A phenylalanine stands on a helix of our target, a response regulator receiver domain-containing protein from Roseobacteraceae, with a proline, leucines and acidic side chains nearby. Every structure and verdict on binding that follows comes from prediction; none is measured.

The target sequence: MSLATKIIIFEDEPLIAFDIEEAVLEAGCEVVGIARTVEEGLGLLKTVACDGAVLDANLNGNSVEPIAKELEARKLRYIIASGYSRDQLEFVHDATPLVNKPFSMPELVSVVRTHLCNEEHEGDQLA

The starting design, a 64-residue minibinder: PRYSDEYMRSVLERVEARVEETEEEIRRAGGEERARAERRLARYLRFKEEVIPELREFLEYLAQ

Co-folded model of the target and the binder:
């Protein structure tokens, strides 16, 4: 467990954040922080070591583009959870995995496991 | 819909299970393991407090 991939969750609705946390744990990862605003999220990225993220497309009415750019600058993997289609998310790279809300637990676990929580990536870091 | 009566009940059950599991972990852990579990418990308890207003409204609906 302490060797699990470390994930930060960026979601402003507490009930949805809890459900995402359940999926991350079921996928075999660890949750090391939950951020509800862009400012809080950027702060967590500065102070908490993580390996990836689950990112809501909107945090309390604000675009999460600054968080996505920071994750990409650090070469960290992330998935987007959104109630809107990919067309409606201008900043999202086409290759970024997207999960539509509402999602089922098996669906979310599968996407998180496939894209964030696999065993090969823990040992595959160049630095 | 993700906010059905069944969903809300499951959130309450899962939160309580996590608190209970973490409390057990604290009882048997020492040193740094215990400190991490204590911080995790604090996060779960704050999360539960944050969620309770929404769950309270749901639970009153069930009790009618």
């Amino acid at each position: 467990m302490s060797l699990a991939t470390k994930i930060i969750i960026f979601e402003d609705e507490p009930l949805i954040a809890f459900d995402i946390e359940e999926a991350v744990l079921e996928a075999g990862c660890e949750v090391v922080g939950i951020a509800r605003t862009v400012e809080e999220g950027l702060g967590l990225l500065k102070t908490v070591a993580c390996d990836g993220a689950v990112l809501d497309a909107n945090l309390n009415g604000n675009s999460v583009e600054p968080i996505a750019k920071e994750l990409e600058a650090r070469k960290l993997r992330y998935i987007i959870a959104s109630g809107y289609s990919r067309d409606q998310l201008e900043f999202v790279h086409d290759a970024t995995p997207l999960v539509n809300k509402p999602f089922s637990m098996p669906e979310l676990v599968s996407v998180v496991r496939t894209h964030l929580c696999n065993e090969e990536h823990e040992g595959d870091q160049l630095a | 819909p993700r906010y059905s009566d069944e969903y809300m009940r499951s959130v309450l059950e899962r939160v309580e299970a996590r608190v209970e599991e973490t409390e057990e972990e604290i009882r048997r852990a020492g040193g740094e393991e215990r400190a991490r579990a204590e911080r995790r418990l604090a996060r779960y308890l704050r999360f539960k407090e944050e969620v309770i207003p929404e769950l309270r409204e749901f639970l009153e609906y069930l009790a009618q």

The binder sets two helices against the target's P14, L15 and F18 and the charged residues around them. Each trial changes binder residues in the parent, the best design so far.

## Trial 1: Swapping charges

What happens with R2→E in the opening loop and V15→K in helix 1? The design ranks worse, and no reliable pose emerges. R2 has no stable contact to lose, but V15 rests on the target's F18. A charge against that ring is the likelier problem, though the changes are not tested separately.

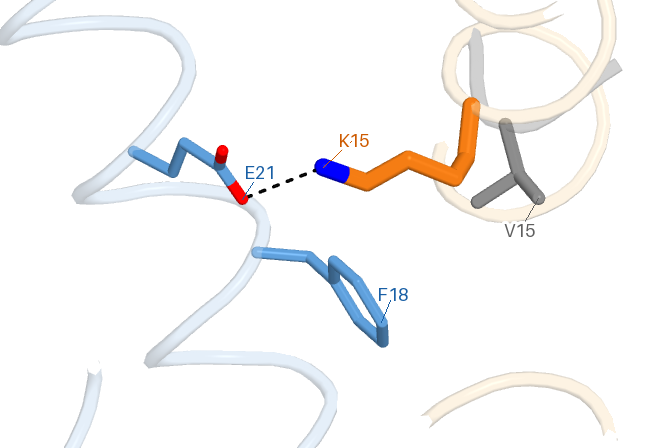
V15→K near target F18 and E21, with the old side chain gray, the new one orange and target residues blue. Dashes in these pictures mark polar contacts in a single prediction; only those that persist from model to model count as bonds in the text.

## Trial 2: Moving a ring

Suppose helix 1 takes V15→F and helix 2 takes F47→L? The ranking hardly moves, and the parent stays. Both positions still touch the target's F18, and L47 keeps target P14 while adding L15. The pose shifts, however, and binder Y3 and R14 lose packing, so gains and losses may cancel.

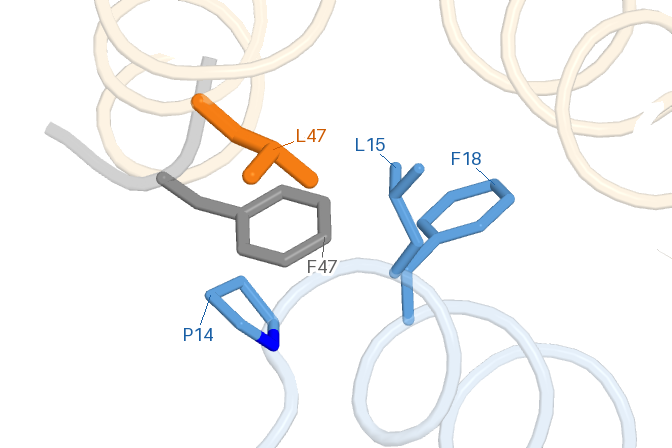
F47→L beside target P14, L15 and F18.

## Trial 3: Methionine at 18

How does R18→M in helix 1 fare alone? It ranks worse. In the parent, R18 forms a salt bridge with the target's E22; the variant cannot be placed with confidence. Methionine is long but uncharged, which suggests that the charge matters here.

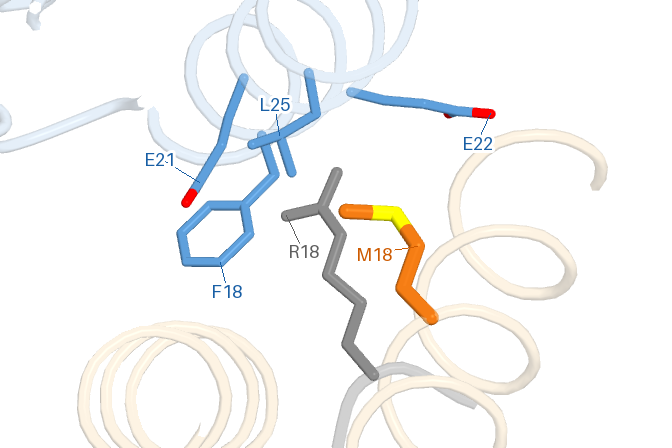
R18→M among target F18, E21, E22 and L25.

## Trial 4: Positions 14, 18 and 51

What about R14→L and R18→N, with V51→L in helix 2? This ranks worse, with an uncertain pose. The parent's arginines pair with the target's D19 and E22, while V51 lies against target L15. Losing the charge pairs is a plausible cause, although the larger leucine at 51 could contribute.

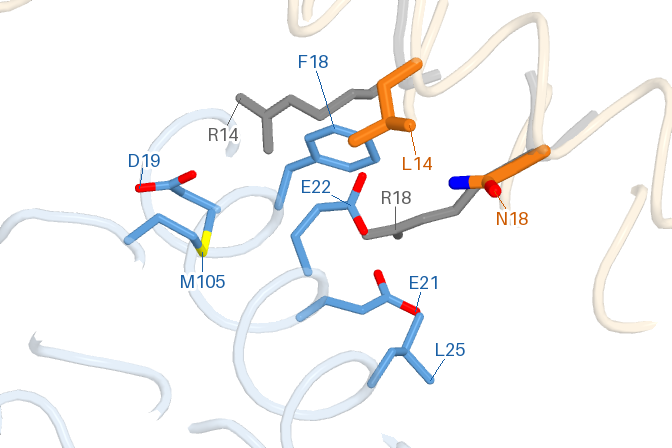
R14→L and R18→N, overlaid on the parent's pose, near target F18, D19, E21 and E22.

## Trial 5: The loop tyrosine

Does Y3→E make a difference? The design ranks about the same, and the parent is kept. Y3 leans on the target's L15, whereas glutamate finds no lasting partner. That loop contact appears dispensable in this design.

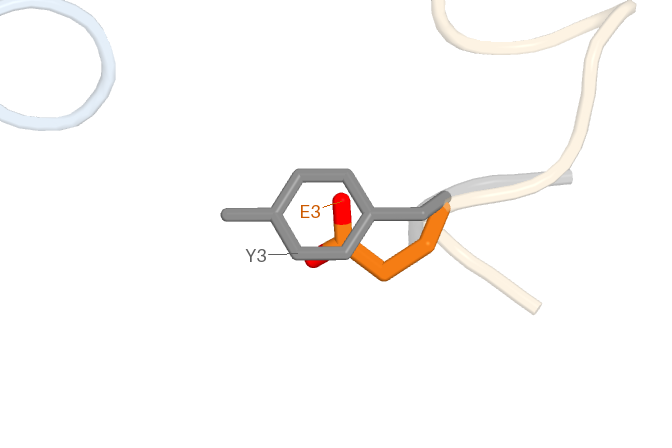
Y3→E, with the old binder overlaid on the new pose and no target residue close enough to draw.

## Trial 6: Two isoleucines

What do R43→I and E54→I do in helix 2? The design ranks far better and becomes the parent. The old residues only graze the target. Now I43 packs against target V31, V32 and I34, and I54 against P14, while binder R46 gains a hydrogen bond to the backbone of target I34. Broader nonpolar contact may explain the gain, but neither change can claim it alone.

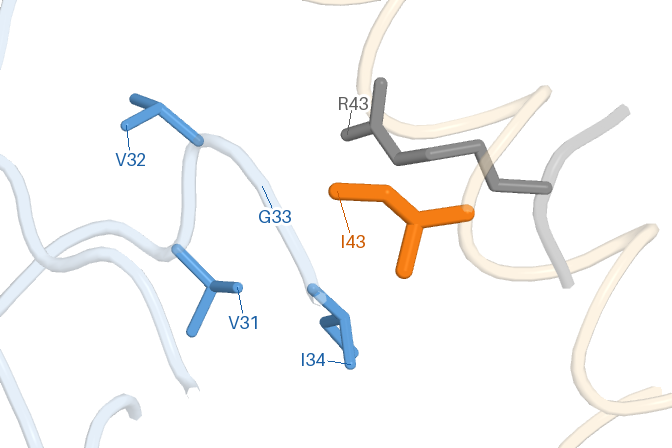
R43→I beside target V31, V32, G33 and I34.

## Trial 7: Positions 3, 15 and 44

How does the new parent respond to Y3→E, V15→P and Y44→G? The result ranks far worse and has no dependable pose. Y3→E was neutral earlier, so suspicion falls on the others. Proline and glycine both tend to destabilize helices, and here they replace a valine touching target F18 and a tyrosine hydrogen-bonded to target E21.

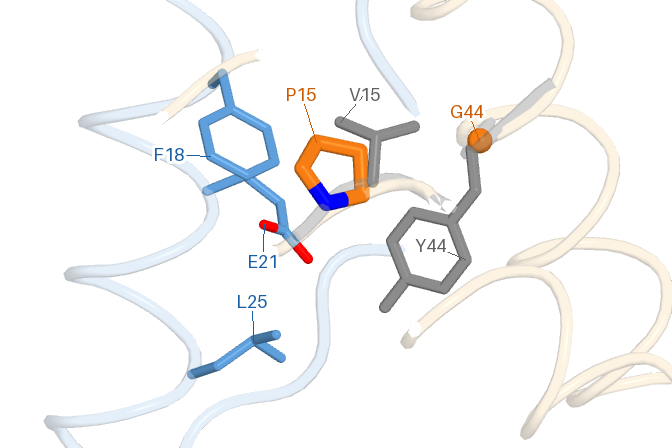
V15→P and Y44→G, overlaid on the parent's pose, near target F18, E21 and L25.

## Trial 8: Positions 3, 14 and 36

And if Y3→F, R14→M and R36→S come together? They rank far worse, leaving the pose unresolved. In the parent, Y3 touches target L15, and the binder's R36 in helix 2 scarcely reaches the target. R14 both lies on target F18 and pairs with E22, so its loss is the leading suspect.

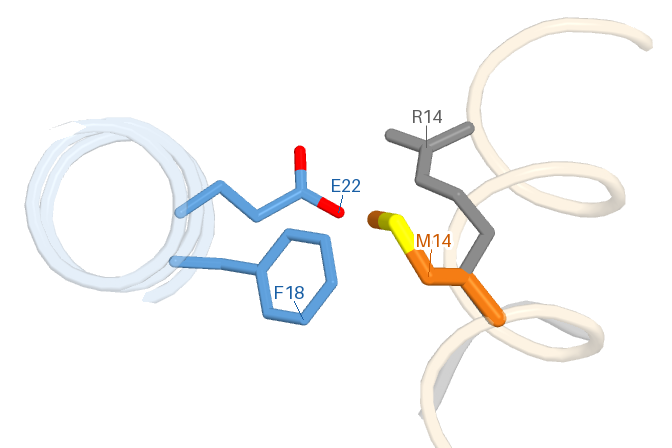
R14→M, overlaid on the parent's pose, near target F18 and E22.

## Trial 9: Smaller side chains

What follows from V15→S with E50→D in helix 2? The design ranks far worse. S15 still touches target F18 but offers little nonpolar surface. D50, a carbon shorter than glutamate, loses both the packing on target P14 and the salt bridge to target R36. Binder R46 also loses its hydrogen bond and salt bridge. Either change could be responsible.

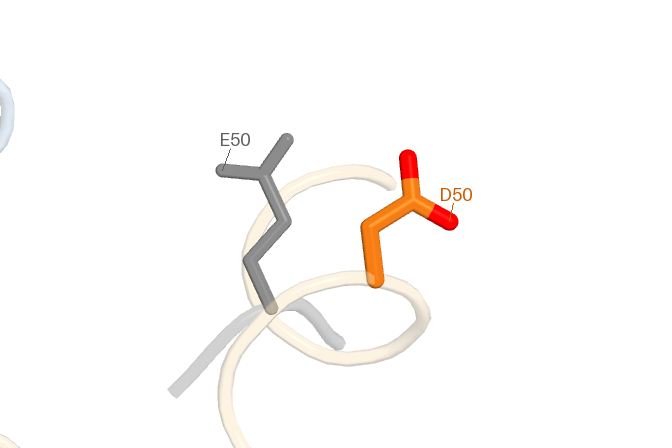
E50→D, with the old binder overlaid on the new pose and no target residue near enough to show.

## Trial 10: Positions 18 and 44

Where do R18→Y and Y44→H land? They rank far worse, with no trustworthy placement. The parent's R18 pairs with target E21 and E22, and Y44 hydrogen-bonds to that same E21. Tyrosine lacks arginine's charge and histidine lacks tyrosine's reach, so these acids probably lose their partners.

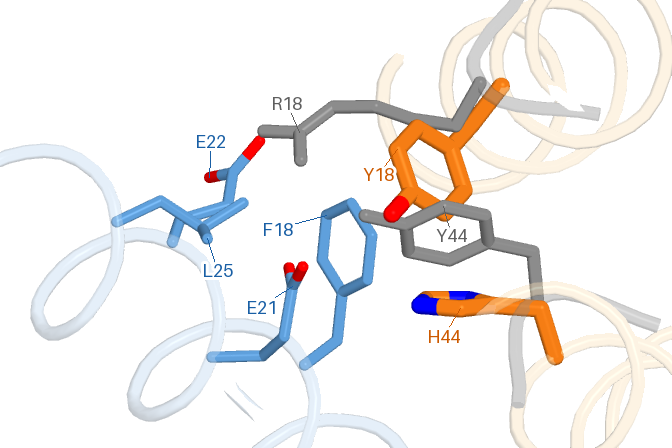
R18→Y and Y44→H, overlaid on the parent's pose, near target F18, E21, E22 and L25.

## Trial 11: Larger side chains

How do V11→F and V15→I suit helix 1? The variant ranks worse. Position 11 still meets target L15 and F18, position 15 still meets that F18, and binder Y44 gains packing on target E21. The contacts do not explain the drop.

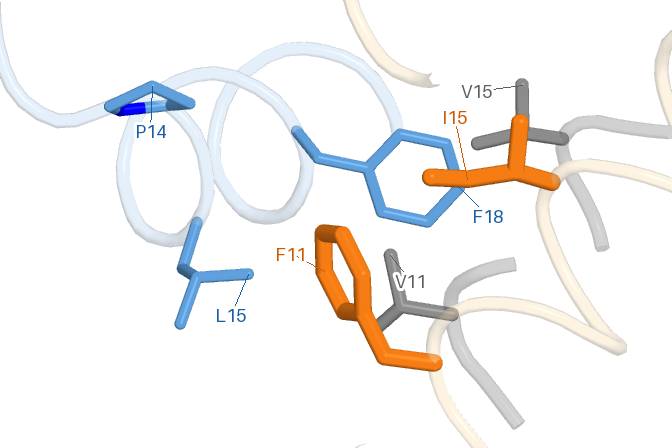
V11→F and V15→I beside target P14, L15 and F18.

## Trial 12: Serine and asparagine

What comes of T22→S in helix 1 and F47→N in helix 2? The pair ranks better, and both are carried forward. Binder position 22 makes no stable contact before or after. F47 packs against target A17, F18, E21 and I34; asparagine keeps E21 and I34 and adds a hydrogen bond to the acid. Binder Y7 also settles onto target L15 and D19, though some contacts elsewhere disappear. An amide may suit the neighboring carboxylate better than a ring does, but its effect is not isolated.

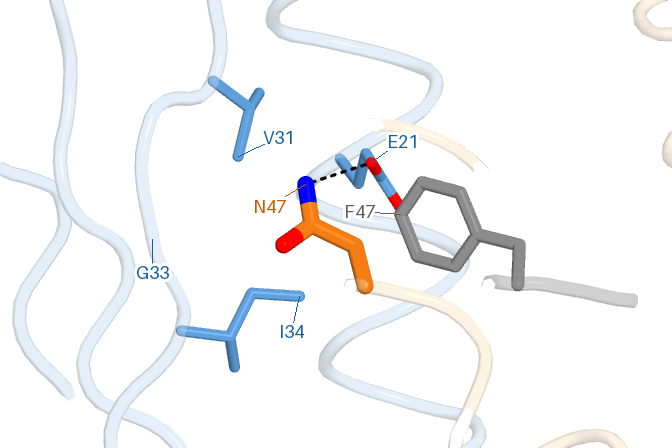
F47→N, with the old binder overlaid on the new pose, near target E21, V31, G33 and I34.

## Trial 13: Methionine at 50

What does E50→M do by itself? It ranks level with the parent and is not kept. Methionine gives up the salt bridge to target R36 but still packs against that residue and P14. Reach seems to matter more than charge here, which also fits the shorter aspartate's loss of contact.

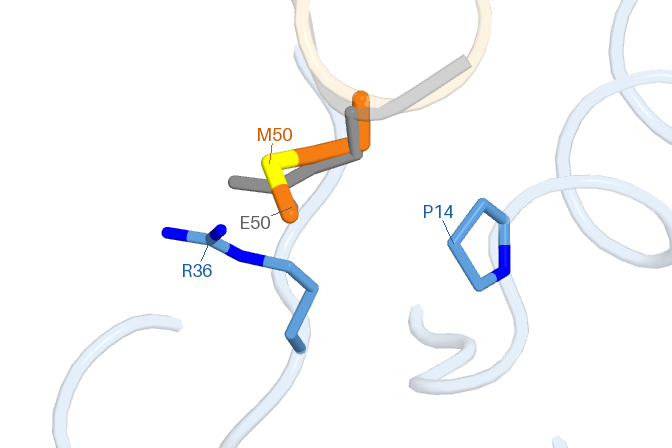
E50→M beside target P14 and R36.

## Trial 14: Asparagine at 48

And K48→N, in helix 2? This ranks better and becomes the parent. Lysine touches target F18 and forms a salt bridge with E21; asparagine simply hydrogen-bonds to that acid. Binder Y7 and Y44 lose some contacts, so the gain, though it belongs to this change alone, has no obvious source. Perhaps a short amide is easier to hold in place than a flexible lysine.

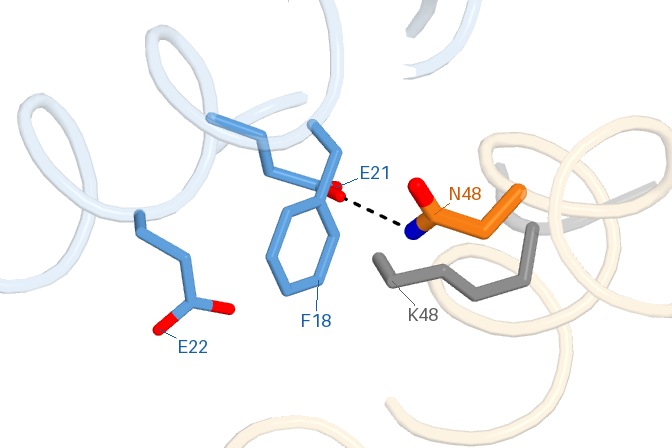
K48→N beside target F18, E21 and E22.

## Trial 15: Positions 11 and 47

What should we expect of V11→W with N47→R? They rank far worse, and no convincing complex forms. The parent's V11 sits on target L15 and F18, while N47 hydrogen-bonds to target E21 and lies against G33 and I34. Both replacements are much larger, so crowding is a reasonable guess.

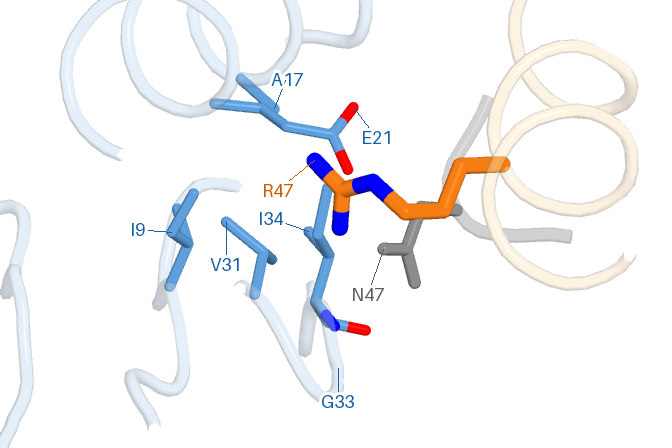
N47→R, overlaid on the parent's pose, near target A17, E21, G33 and I34.

## Trial 16: Positions 15, 43 and 50

How do V15→M, I43→R and E50→M fare together? The design ranks better, and all three enter the parent. M15 keeps the contact with target F18. I43 by now only brushes the target, whereas the returning arginine pairs with target E30, hydrogen-bonds to the backbone of V31 and packs against V32. M50 stays on target P14 and R36 without the salt bridge. Since E50→M alone was neutral, the gain probably comes from position 15, 43 or both.

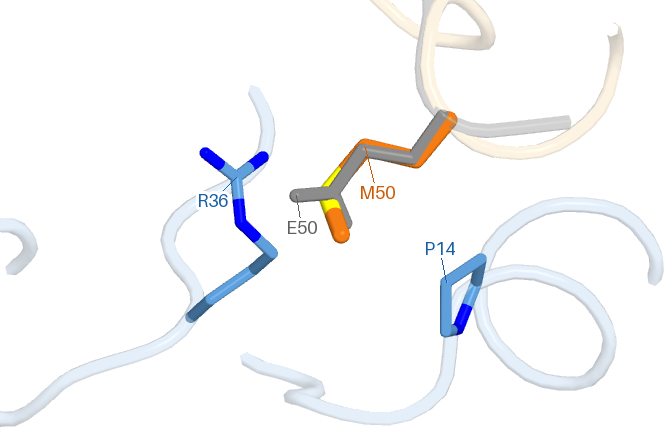
E50→M with target P14 and R36.

## Trial 17: Positions 21 and 50

What if the binder takes E21→K in helix 1 and M50→E? The ranking is essentially unchanged, so the parent stands. Neither side chain at binder position 21 holds a target contact. E50 keeps the packing and restores the salt bridge to target R36, again suggesting that this bridge adds little.

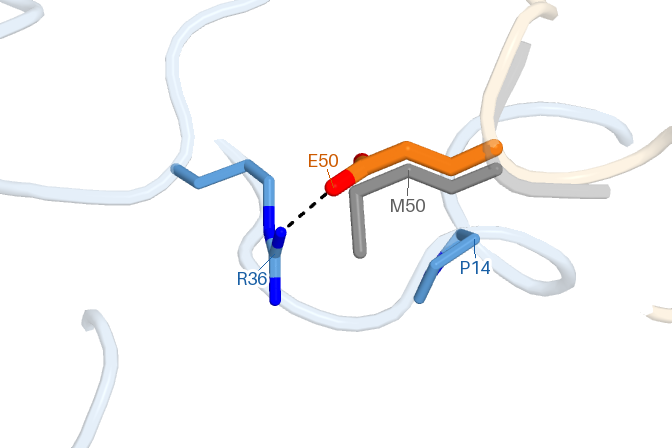
M50→E beside target P14 and R36.

## Trial 18: Positions 15, 18 and 47

What about M15→Y, R18→I and N47→R? The variant ranks far worse and lacks a credible pose. It alters the contact with target F18, removes the arginine that meets target E22 and L25, and replaces an amide bonded to target E21. Any of these could hurt; losing R18 and introducing R47 have each accompanied earlier drops.

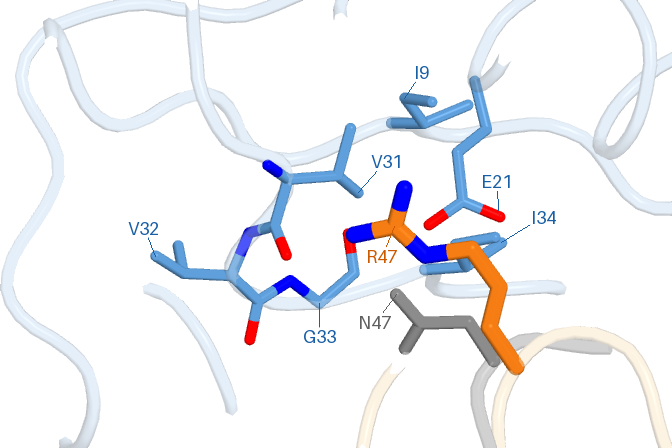
N47→R, overlaid on the parent's pose, near target E21, V31, G33 and I34.

## Trial 19: Tryptophan and leucine

Do Y3→W and I54→L move the ranking? They rank about the same and are not adopted. W3 keeps target L15 and trades a hydrogen bond to E13 for packing on E13 and I16. L54 holds target L15 but loses P14. These exchanges may be minor, or may offset each other.

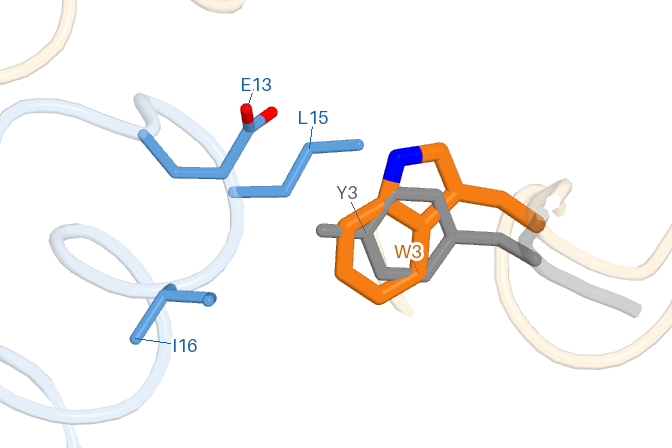
Y3→W beside target E13, L15 and I16.

## What this target wants

The best design comes from trial 16 and ranks far better than the start, with a confidently predicted interface. It carries V15→M, T22→S, F47→N, K48→N, E50→M and E54→I.

Its sequence: PRYSDEYMRSVLERMEARVEESEEEIRRAGGEERARAERRLARYLRNNEMVIPILREFLEYLAQ

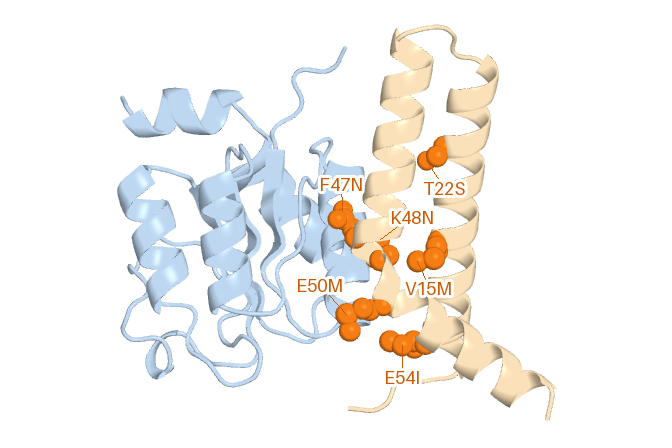
The final complex, with the target pale blue, the binder pale orange and side chains that differ from the start as orange spheres.

The predictions favor nonpolar cover for the target's P14, L15 and F18. Binder V11 and M15 meet the phenylalanine, while Y7, M8, V51 and I54 gather on the leucine. Position 50 needs the length to reach target P14 and R36, with methionine and glutamate serving about equally. Loop position 3 appears tolerant.

Around this patch, they favor binder arginines at 14 and 18 for target D19 and E22, and compact amides at 47 and 48 for target E21, with binder Y44 alongside. At binder position 43, isoleucine and arginine each appear in an improvement, with arginine reaching target E30 in the final setting.

The predictions disfavor removing the charge at 18. On less direct evidence, from combined changes, they also argue against replacing R14 or Y44, placing large rings at 11 or arginine at 47, and putting lysine, serine or proline at 15.